Substitutions in a nanobody against 5-formyltetrahydrofolate cyclo-ligase

The starting design was a 116-residue nanobody that sat against 5-formyltetrahydrofolate cyclo-ligase from Granulicatella balaenopterae, using all three complementarity-determining regions (CDRs) and part of its framework. All structures and binding effects described here were computed, not measured in a laboratory. Residues are numbered sequentially along each chain, without an antibody numbering scheme.

Target: MMVTKQDIRKSYLEKVKQTSQQERRQQEKEICQQLCQLQVWKEAKTIALTLPMAHELSLDEVFEAAQMAGKCVVVPITRPNHKMVFVYYDAEGPFEMTDFGVREPVFEGSQVCPKTQIDLVVVPGVSYSRSGERVGFGGGYYDRFLADFTQTKLSLAYDFQLYEETIWPREKTDITLDMIITRKGVDVS

Starting nanobody: EVQLVESGGGQVETGGSLRLSCQASGSVSDILNMAWFRQRPGKEREFVATIAAVDDPTTYGSSVKGRFTISRDNAKSTVYLQMNSLKPEDTAVYYCYALTFDGESWGQGTQVTVSS

Modelled complex:
Amino acid sequence: MMVTKQDIRKSYLEKVKQTSQQERRQQEKEICQQLCQLQVWKEAKTIALTLPMAHELSLDEVFEAAQMAGKCVVVPITRPNHKMVFVYYDAEGPFEMTDFGVREPVFEGSQVCPKTQIDLVVVPGVSYSRSGERVGFGGGYYDRFLADFTQTKLSLAYDFQLYEETIWPREKTDITLDMIITRKGVDVS
Amino acid sequence: EVQLVESGGGQVETGGSLRLSCQASGSVSDILNMAWFRQRPGKEREFVATIAAVDDPTTYGSSVKGRFTISRDNAKSTVYLQMNSLKPEDTAVYYCYALTFDGESWGQGTQVTVSS
């Protein structure tokens, strides 16, 4: 029986629950150190980050690094028809809770950042392969957004999220990442 | 699939307390978050509180923060909403909610009525 993307997502959640908060915070710090050493990070002026849910890799270290380096941060808002836009992030808000209990910026009054002005996107996911394949959370929003994105797209991953090979079914619309960063280093595809 | 059953609703006087329970069954290991929402008479459904499956962080709606507490008992696959210092404006149908990678599940709702 082939491993499904659903199987990968269940395995991911189990592994997150089995990994201590202290270990996850430590890996996140080391991953951020790896990211900040990259030329693509140093040159990026506008970076796209998420506001992660509790089960996701925390981007707190990355938000702090971006702030200290004077970079502009943009974060996503979901829109009708499976569209996603990025708006300029303001730590002071305002934010709203979605119907799913997830925090995102209030769209009214937010300034949309054009895709062409984003230098680097940190792409969320549950699992990755060294060849740059990704299992996402199931909505396909990033695959659609990134289909015509020509700048750097990379993911940050805990050690257990990285597979030597793609063991899940690949779909034609799945995007391929430029880089995957773990505490152990950077994989370039 | 996840099924949710609420209990603990009822009638209580202003200033009183109630504890709601929501028992989850089915694929409970797939749950990312559990939450409570409510629908007050003539209003849209609104967020009340959430608790994540990983590390148990909690978040509250502004109208209930400080008065309501969400908690979880993993052994019973049950989430609770302790509601203290109840006000008439807390009168609503309270719904349990669960999010998984495959989508969301809702309970049938339980009525809370706060009288003066």
């Amino acid at each position: 029986m082939m491993v499904t993307k659903q199987d990968i997502r269940k395995s991911y959640l189990e592994k997150v629950k089995q990994t201590s908060q202290q270990e996850r915070r430590q890996q996140e710090k080391e991953i951020c150190q790896q990211l900040c050493q990259l030329q693509v990070w140093k040159e990026a002026k506008t970076i796209a980050l998420t506001l992660p849910m509790a089960h996701e890799l925390s981007l707190d270290e990355v938000f702090e690094a971006a702030q200290m380096a004077g970079k502009c941060v943009v974060v996503p808002i979901t829109r009708p028809n499976h569209k996603m836009v990025f708006v300029y992030y303001d730590a002071e808000g305002p934010f709203e809770m979605t119907d799913f209990g997830v925090r995102e910026p209030v769209f009214e009054g937010s300034q949309v950042c054009p895709k062409t002005q984003i230098d680097l996107v940190v792409v969320p996911g549950v699992s990755y392969s060294r060849s740059g394949e990704r299992v996402g959370f199931g909505g396909g929003y990033y695959d659609r957004f990134l289909a015509d994105f020509t700048q750097t797209k990379l993911s940050l991953a805990y050690d257990f999220q990285l597979y030597e090979e793609t063991i899940w079914p690949r779909e034609k619309t799945d995007i391929t990442l430029d880089m995957i960063i773990t505490r152990k280093g950077v994989d370039v595809s | 699939e996840v099924q949710l059953v609420e209990s603990g609703g009822g009638q209580v006087e202003t200033g009183g307390s109630l504890r709601l329970s929501c028992q989850a069954s089915g694929s409970v290991s797939d749950i990312l978050n559990m939450a409570w929402f409510r629908q007050r008479p003539g209003k849209e459904r609104e967020f009340v509180a959430t608790i994540a499956a990983v590390d148990d962080p909690t978040t509250y709606g502004s109208s209930v923060k400080g008065r309501f507490t969400i908690s979880r008992d993993n052994a019973k696959s049950t989430v609770y909403l302790q509601m203290n210092s109840l006000k008439p404006e807390d009168t609503a149908v309270y719904y349990c909610y669960a999010l998984t990678f495959d989508g969301e599940s809702w309970g049938q709702g339980t009525q809370v009525t706060v009288s003066s």

CDR1 and CDR3 lay against a helical stretch of the target that included Gln6, Arg9, Lys10, Leu13 and Lys17. CDR2 reached the target's Gln21 and Arg24 and the loop carrying Ala54 and His55. Framework side chains, together with the nanobody's Tyr97, met the target segment from Met97 to Gly101. Each variant was made from, and compared with, the current lead, the best design up to that point.

The variant D30L+F101I was predicted to improve binding. In CDR1, Asp30 had formed a salt bridge with the target's Lys10, whereas Leu30 simply packed against that lysine, whose long hydrocarbon stem can accommodate a nonpolar neighbor. In CDR3, the smaller Ile101 kept the target's Arg9 and Phe137 but gave up the phenylalanine's contacts with Tyr12, His55 and Val126. Neither substitution could be credited alone, and the pair became the current lead.

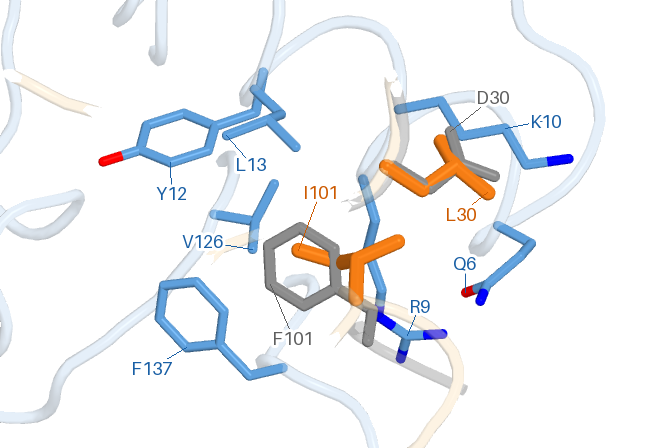
D30L+F101I near target residues Arg9, Lys10 and Phe137, with old side chains in gray, new ones in orange and target residues in blue. The close-ups each come from a single predicted structure, whose polar contacts are dashed; the text follows the consensus of the predictions, so the two can differ.

With L30S+I31N, predicted affinity fell sharply. Leu30 had rested on the target's Lys10, and its CDR1 neighbor Ile31 had grazed Leu13 and Lys17. No reliable pose emerged for the variant. Replacing adjacent hydrophobic residues with polar ones may have weakened the packing or changed the loop's shape.

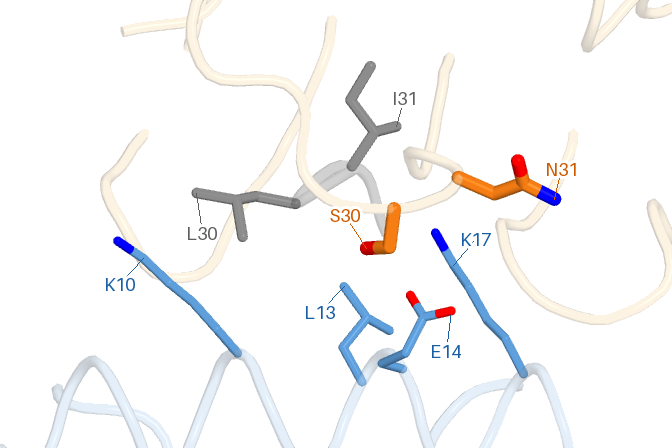
L30S+I31N laid onto the earlier design's pose, near target residues Lys10, Leu13 and Lys17.

N33Y, also in CDR1, brought a predicted gain. Asn33 had hardly reached the target's Met53, but Tyr33 packed against it and hydrogen-bonded to the backbone of Ala54. A ring tipped with a hydroxyl plausibly suited a site offering both nonpolar surface and exposed backbone. The backbones of the nanobody's Ile31 and Ile101 also gained hydrogen bonds to the target's Lys17 and Gln6, respectively. This variant became the current lead.

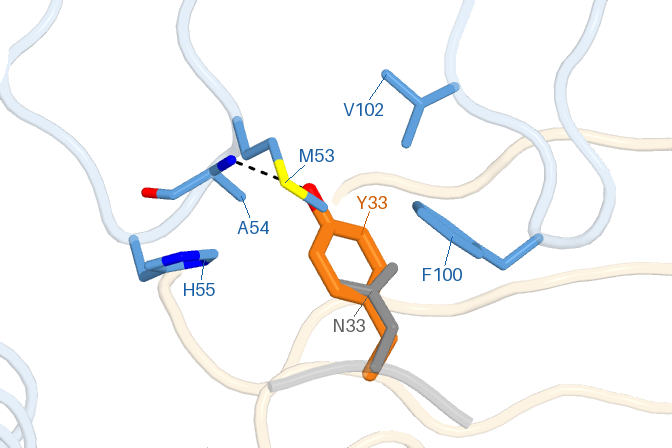
N33Y beside target residues Met53, Ala54 and His55.

S29D was predicted to be harmful. This CDR1 position hydrogen-bonded to the target's Lys17 through its backbone both before and after the change, and the new carboxylate formed no salt bridge. Elsewhere, the bonds from the nanobody's Ile31 to Lys17 and from its Asp55 to the target's Gln21 disappeared, suggesting a shift in how the loops sat. Ser29 was kept.

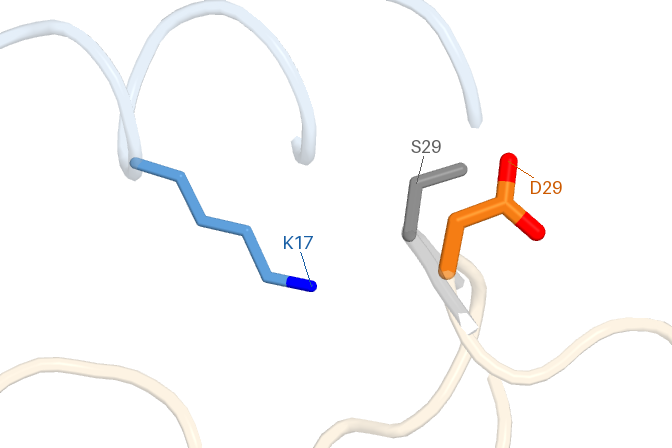
S29D beside the target's Lys17.

For D55W+I101L, the predicted loss was large. In CDR2, Asp55 had formed salt bridges with the target's Arg24 and Arg25 and a hydrogen bond with Gln21, while Ile101 had packed against Arg9 and Lys10. The variant could not be placed with confidence. A bulky, uncharged tryptophan cannot make those salt bridges, which made it the likelier cause, although this pair alone could not establish that.

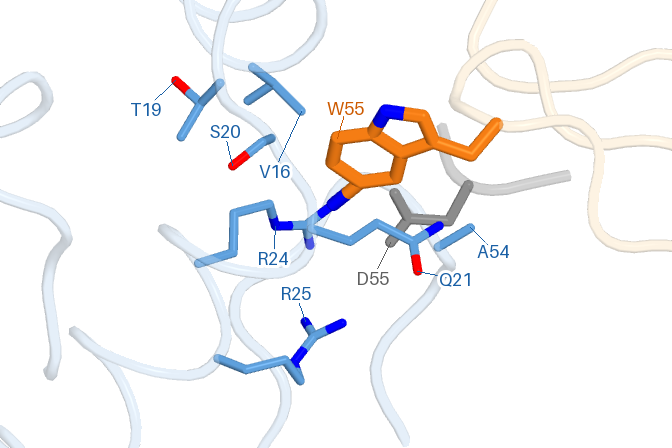
D55W near target residues Gln21, Arg24 and Arg25.

T50W, in CDR2, was predicted to impair binding. Thr50 had only brushed the target's Phe100 and Gly101. Trp50 packed against both, reached Val102 and hydrogen-bonded to the backbone of Phe100. These added contacts did not explain the outcome, and the threonine stayed.

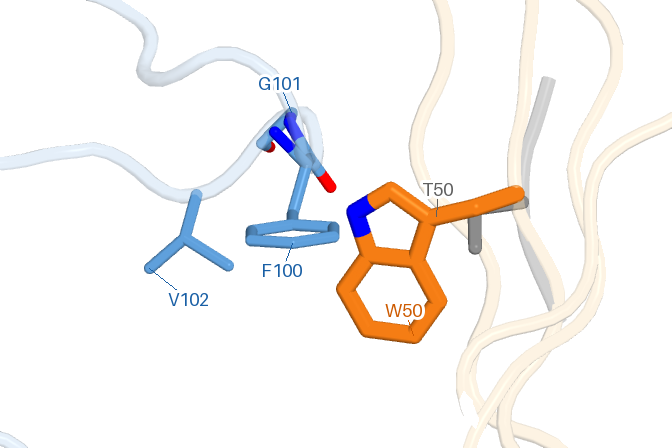
T50W beside target residues Phe100, Gly101 and Val102.

Predicted affinity rose with T59Y, another CDR2 substitution. Thr59 had lain at the edge of contact with the target's Met97 and Gly101, and Tyr59 packed against both. Methionine pairs well with aromatic rings, and glycine lets a ring approach the backbone closely, which may account for the gain. Nearby, the nanobody's Tyr33 picked up the target's Phe100, while framework Phe47 traded Phe100 and Gly101 for Asp99. The variant became the current lead.

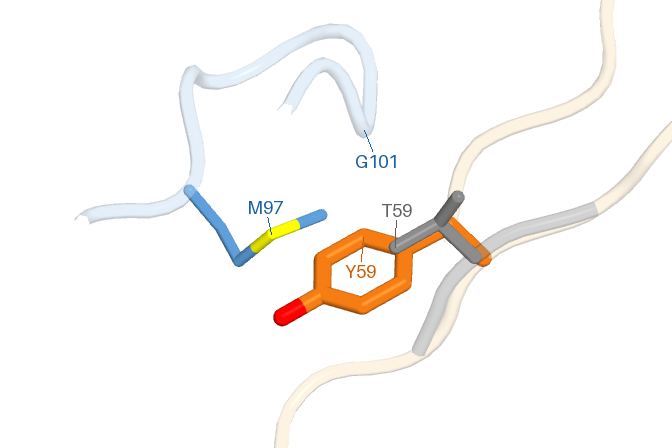
T59Y beside target residues Met97 and Gly101.

L32T was predicted to be harmless, leaving affinity about the same. Like the leucine before it, Thr32 in CDR1 packed against the target's Leu13 and His55, so a smaller side chain with a methyl group apparently sufficed. With no clear advantage to the change, Leu32 was retained.

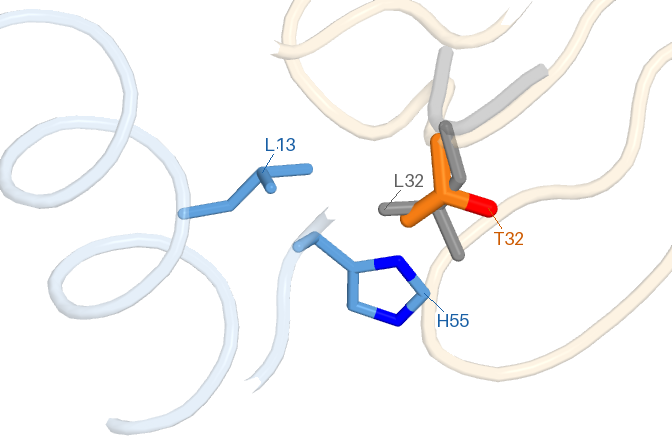
L32T beside target residues Leu13 and His55.

D55S+Y59F was predicted to be severely damaging, and its pose was uncertain. Serine removed the charge that had paired with the target's Arg24 and Arg25. Phenylalanine preserved the ring that had lain on the target's Met97 and Gly101, dropping only the hydroxyl. The lost charge was the more drastic change, but the two effects could not be separated here.

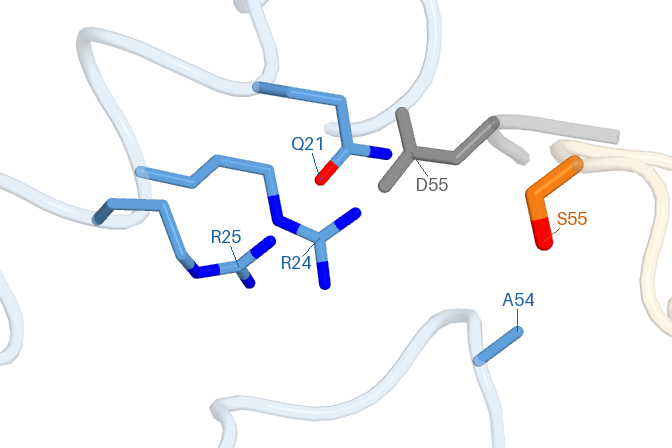
D55S near target residues Gln21, Arg24 and Arg25.

P57V produced a large predicted loss. Pro57 in CDR2 had made only marginal contact with the target's Ala54, yet its replacement left no dependable pose. Because proline restricts the backbone, it may have served to hold the loop, including nearby Asp55, in shape.

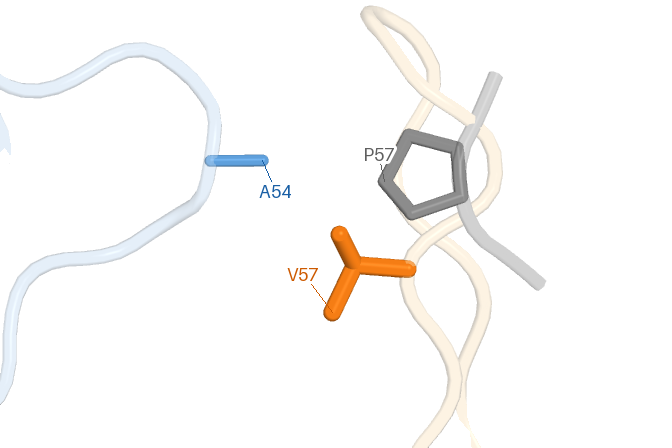
P57V beside the target's Ala54.

D102L, in CDR3, was predicted to impair binding greatly. Asp102 had hydrogen-bonded to the target's Gln6, whereas Leu102 only packed against Gln6 and Lys10. The bond between the nanobody's Ile31 and the target's Lys17 was also lost. The added nonpolar contact apparently could not replace a hydrogen-bond acceptor and a negative charge beside this basic helix, so Asp102 remained.

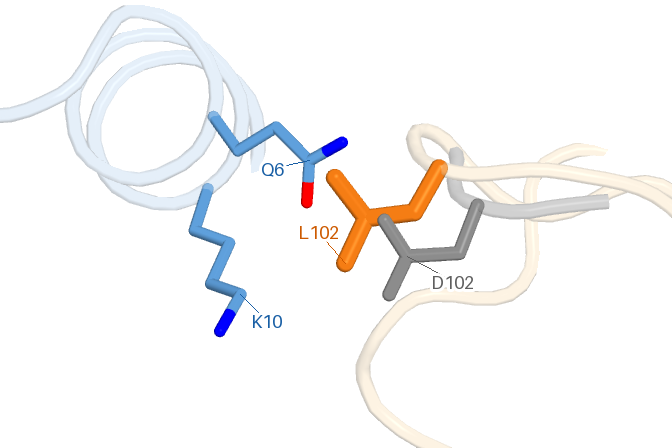
D102L beside target residues Gln6 and Lys10.

On its own, I101L was predicted to be tolerated, with essentially unchanged affinity. Ile101 in the current lead packed against the target's Arg9 and Leu13, and Leu101 kept both while adding Lys10. Either aliphatic isomer seemed to fit, which pointed to D55W as the source of the earlier loss with D55W+I101L. The isoleucine was kept.

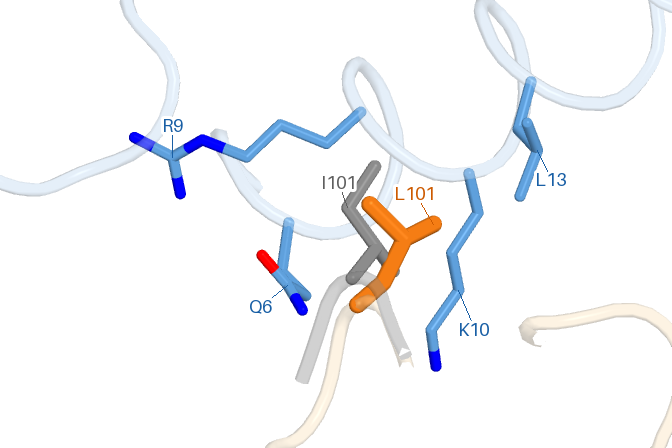
I101L near target residues Arg9, Lys10 and Leu13.

Predicted affinity fell steeply with P57D. As with valine, the light contact with the target's Ala54 gave way to an unreliable pose. Similar results from a nonpolar and a charged replacement supported the inference that proline mattered for the conformation of CDR2.

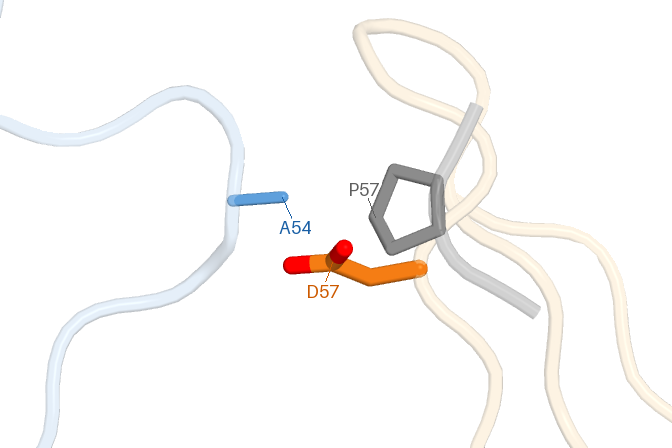
P57D beside the target's Ala54.

D55S alone was predicted to be very harmful, and no convincing pose was found. Serine is neutral and shorter than aspartate, and could not reproduce the salt bridges to the target's Arg24 and Arg25. This substitution was enough to account for the result with D55S+Y59F, leaving the effect of Y59F unknown. Since both small and large neutral replacements had fared badly, the charge was probably what mattered.

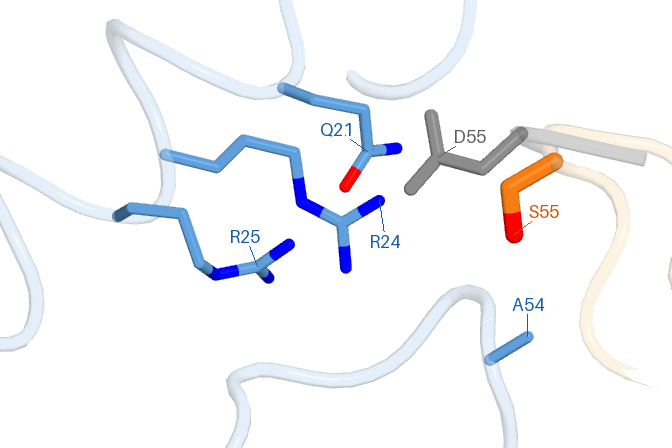
D55S near target residues Gln21, Arg24 and Arg25.

L32N+V54Y gave a large predicted loss. Leu32 in CDR1 had packed against the target's Leu13 and His55, and Val54 in CDR2 against Ala54 and His55. The variant had no well-defined pose. Asparagine may have been too polar where threonine had been accepted, or tyrosine too large for the valine's space, but neither was tested alone.

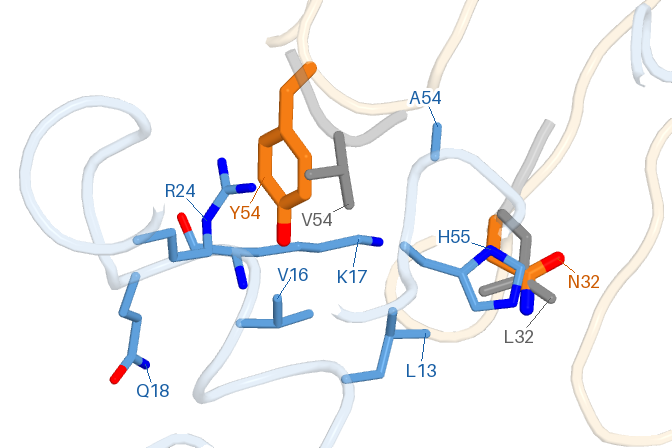
L32N+V54Y laid onto the earlier design's pose, near target residues Leu13, Ala54 and His55.

The best design overall was therefore D30L+N33Y+T59Y+F101I, which had a confidently modelled interface and a large predicted gain over the start.

Final nanobody: EVQLVESGGGQVETGGSLRLSCQASGSVSLILYMAWFRQRPGKEREFVATIAAVDDPTYYGSSVKGRFTISRDNAKSTVYLQMNSLKPEDTAVYYCYALTIDGESWGQGTQVTVSS

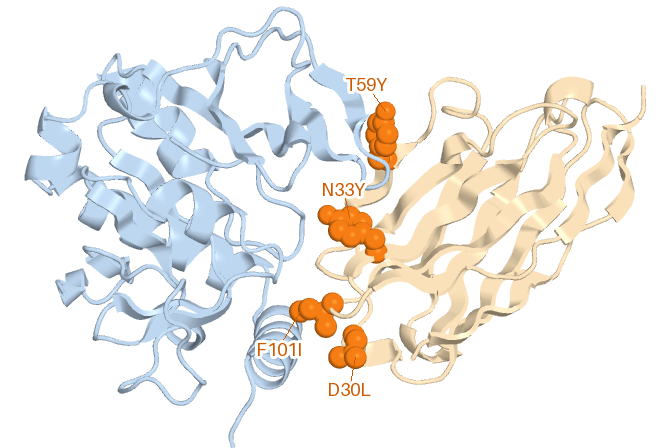
The final complex, with the target in pale blue, the nanobody in pale orange and the side chains that differ from the start as orange spheres.

Against this target, the predictions favored an acidic side chain at nanobody position 55, facing Arg24 and Arg25, and aspartate at 102, facing Gln6. They favored tyrosine at 33, against the target's Met53 and Ala54, and at 59, against its Met97 and Gly101. Along the target helix bearing Arg9, Lys10 and Leu13, aliphatic residues at nanobody positions 30, 31 and 101 did well, although their separate contributions were unresolved. Position 101 accepted isoleucine or leucine, and position 32 leucine or threonine. The predictions argued against neutralizing the nanobody's Asp55, making its position 102 hydrophobic, replacing its Pro57, introducing aspartate at 29 or tryptophan at 50, and making either of the pairs L30S+I31N and L32N+V54Y.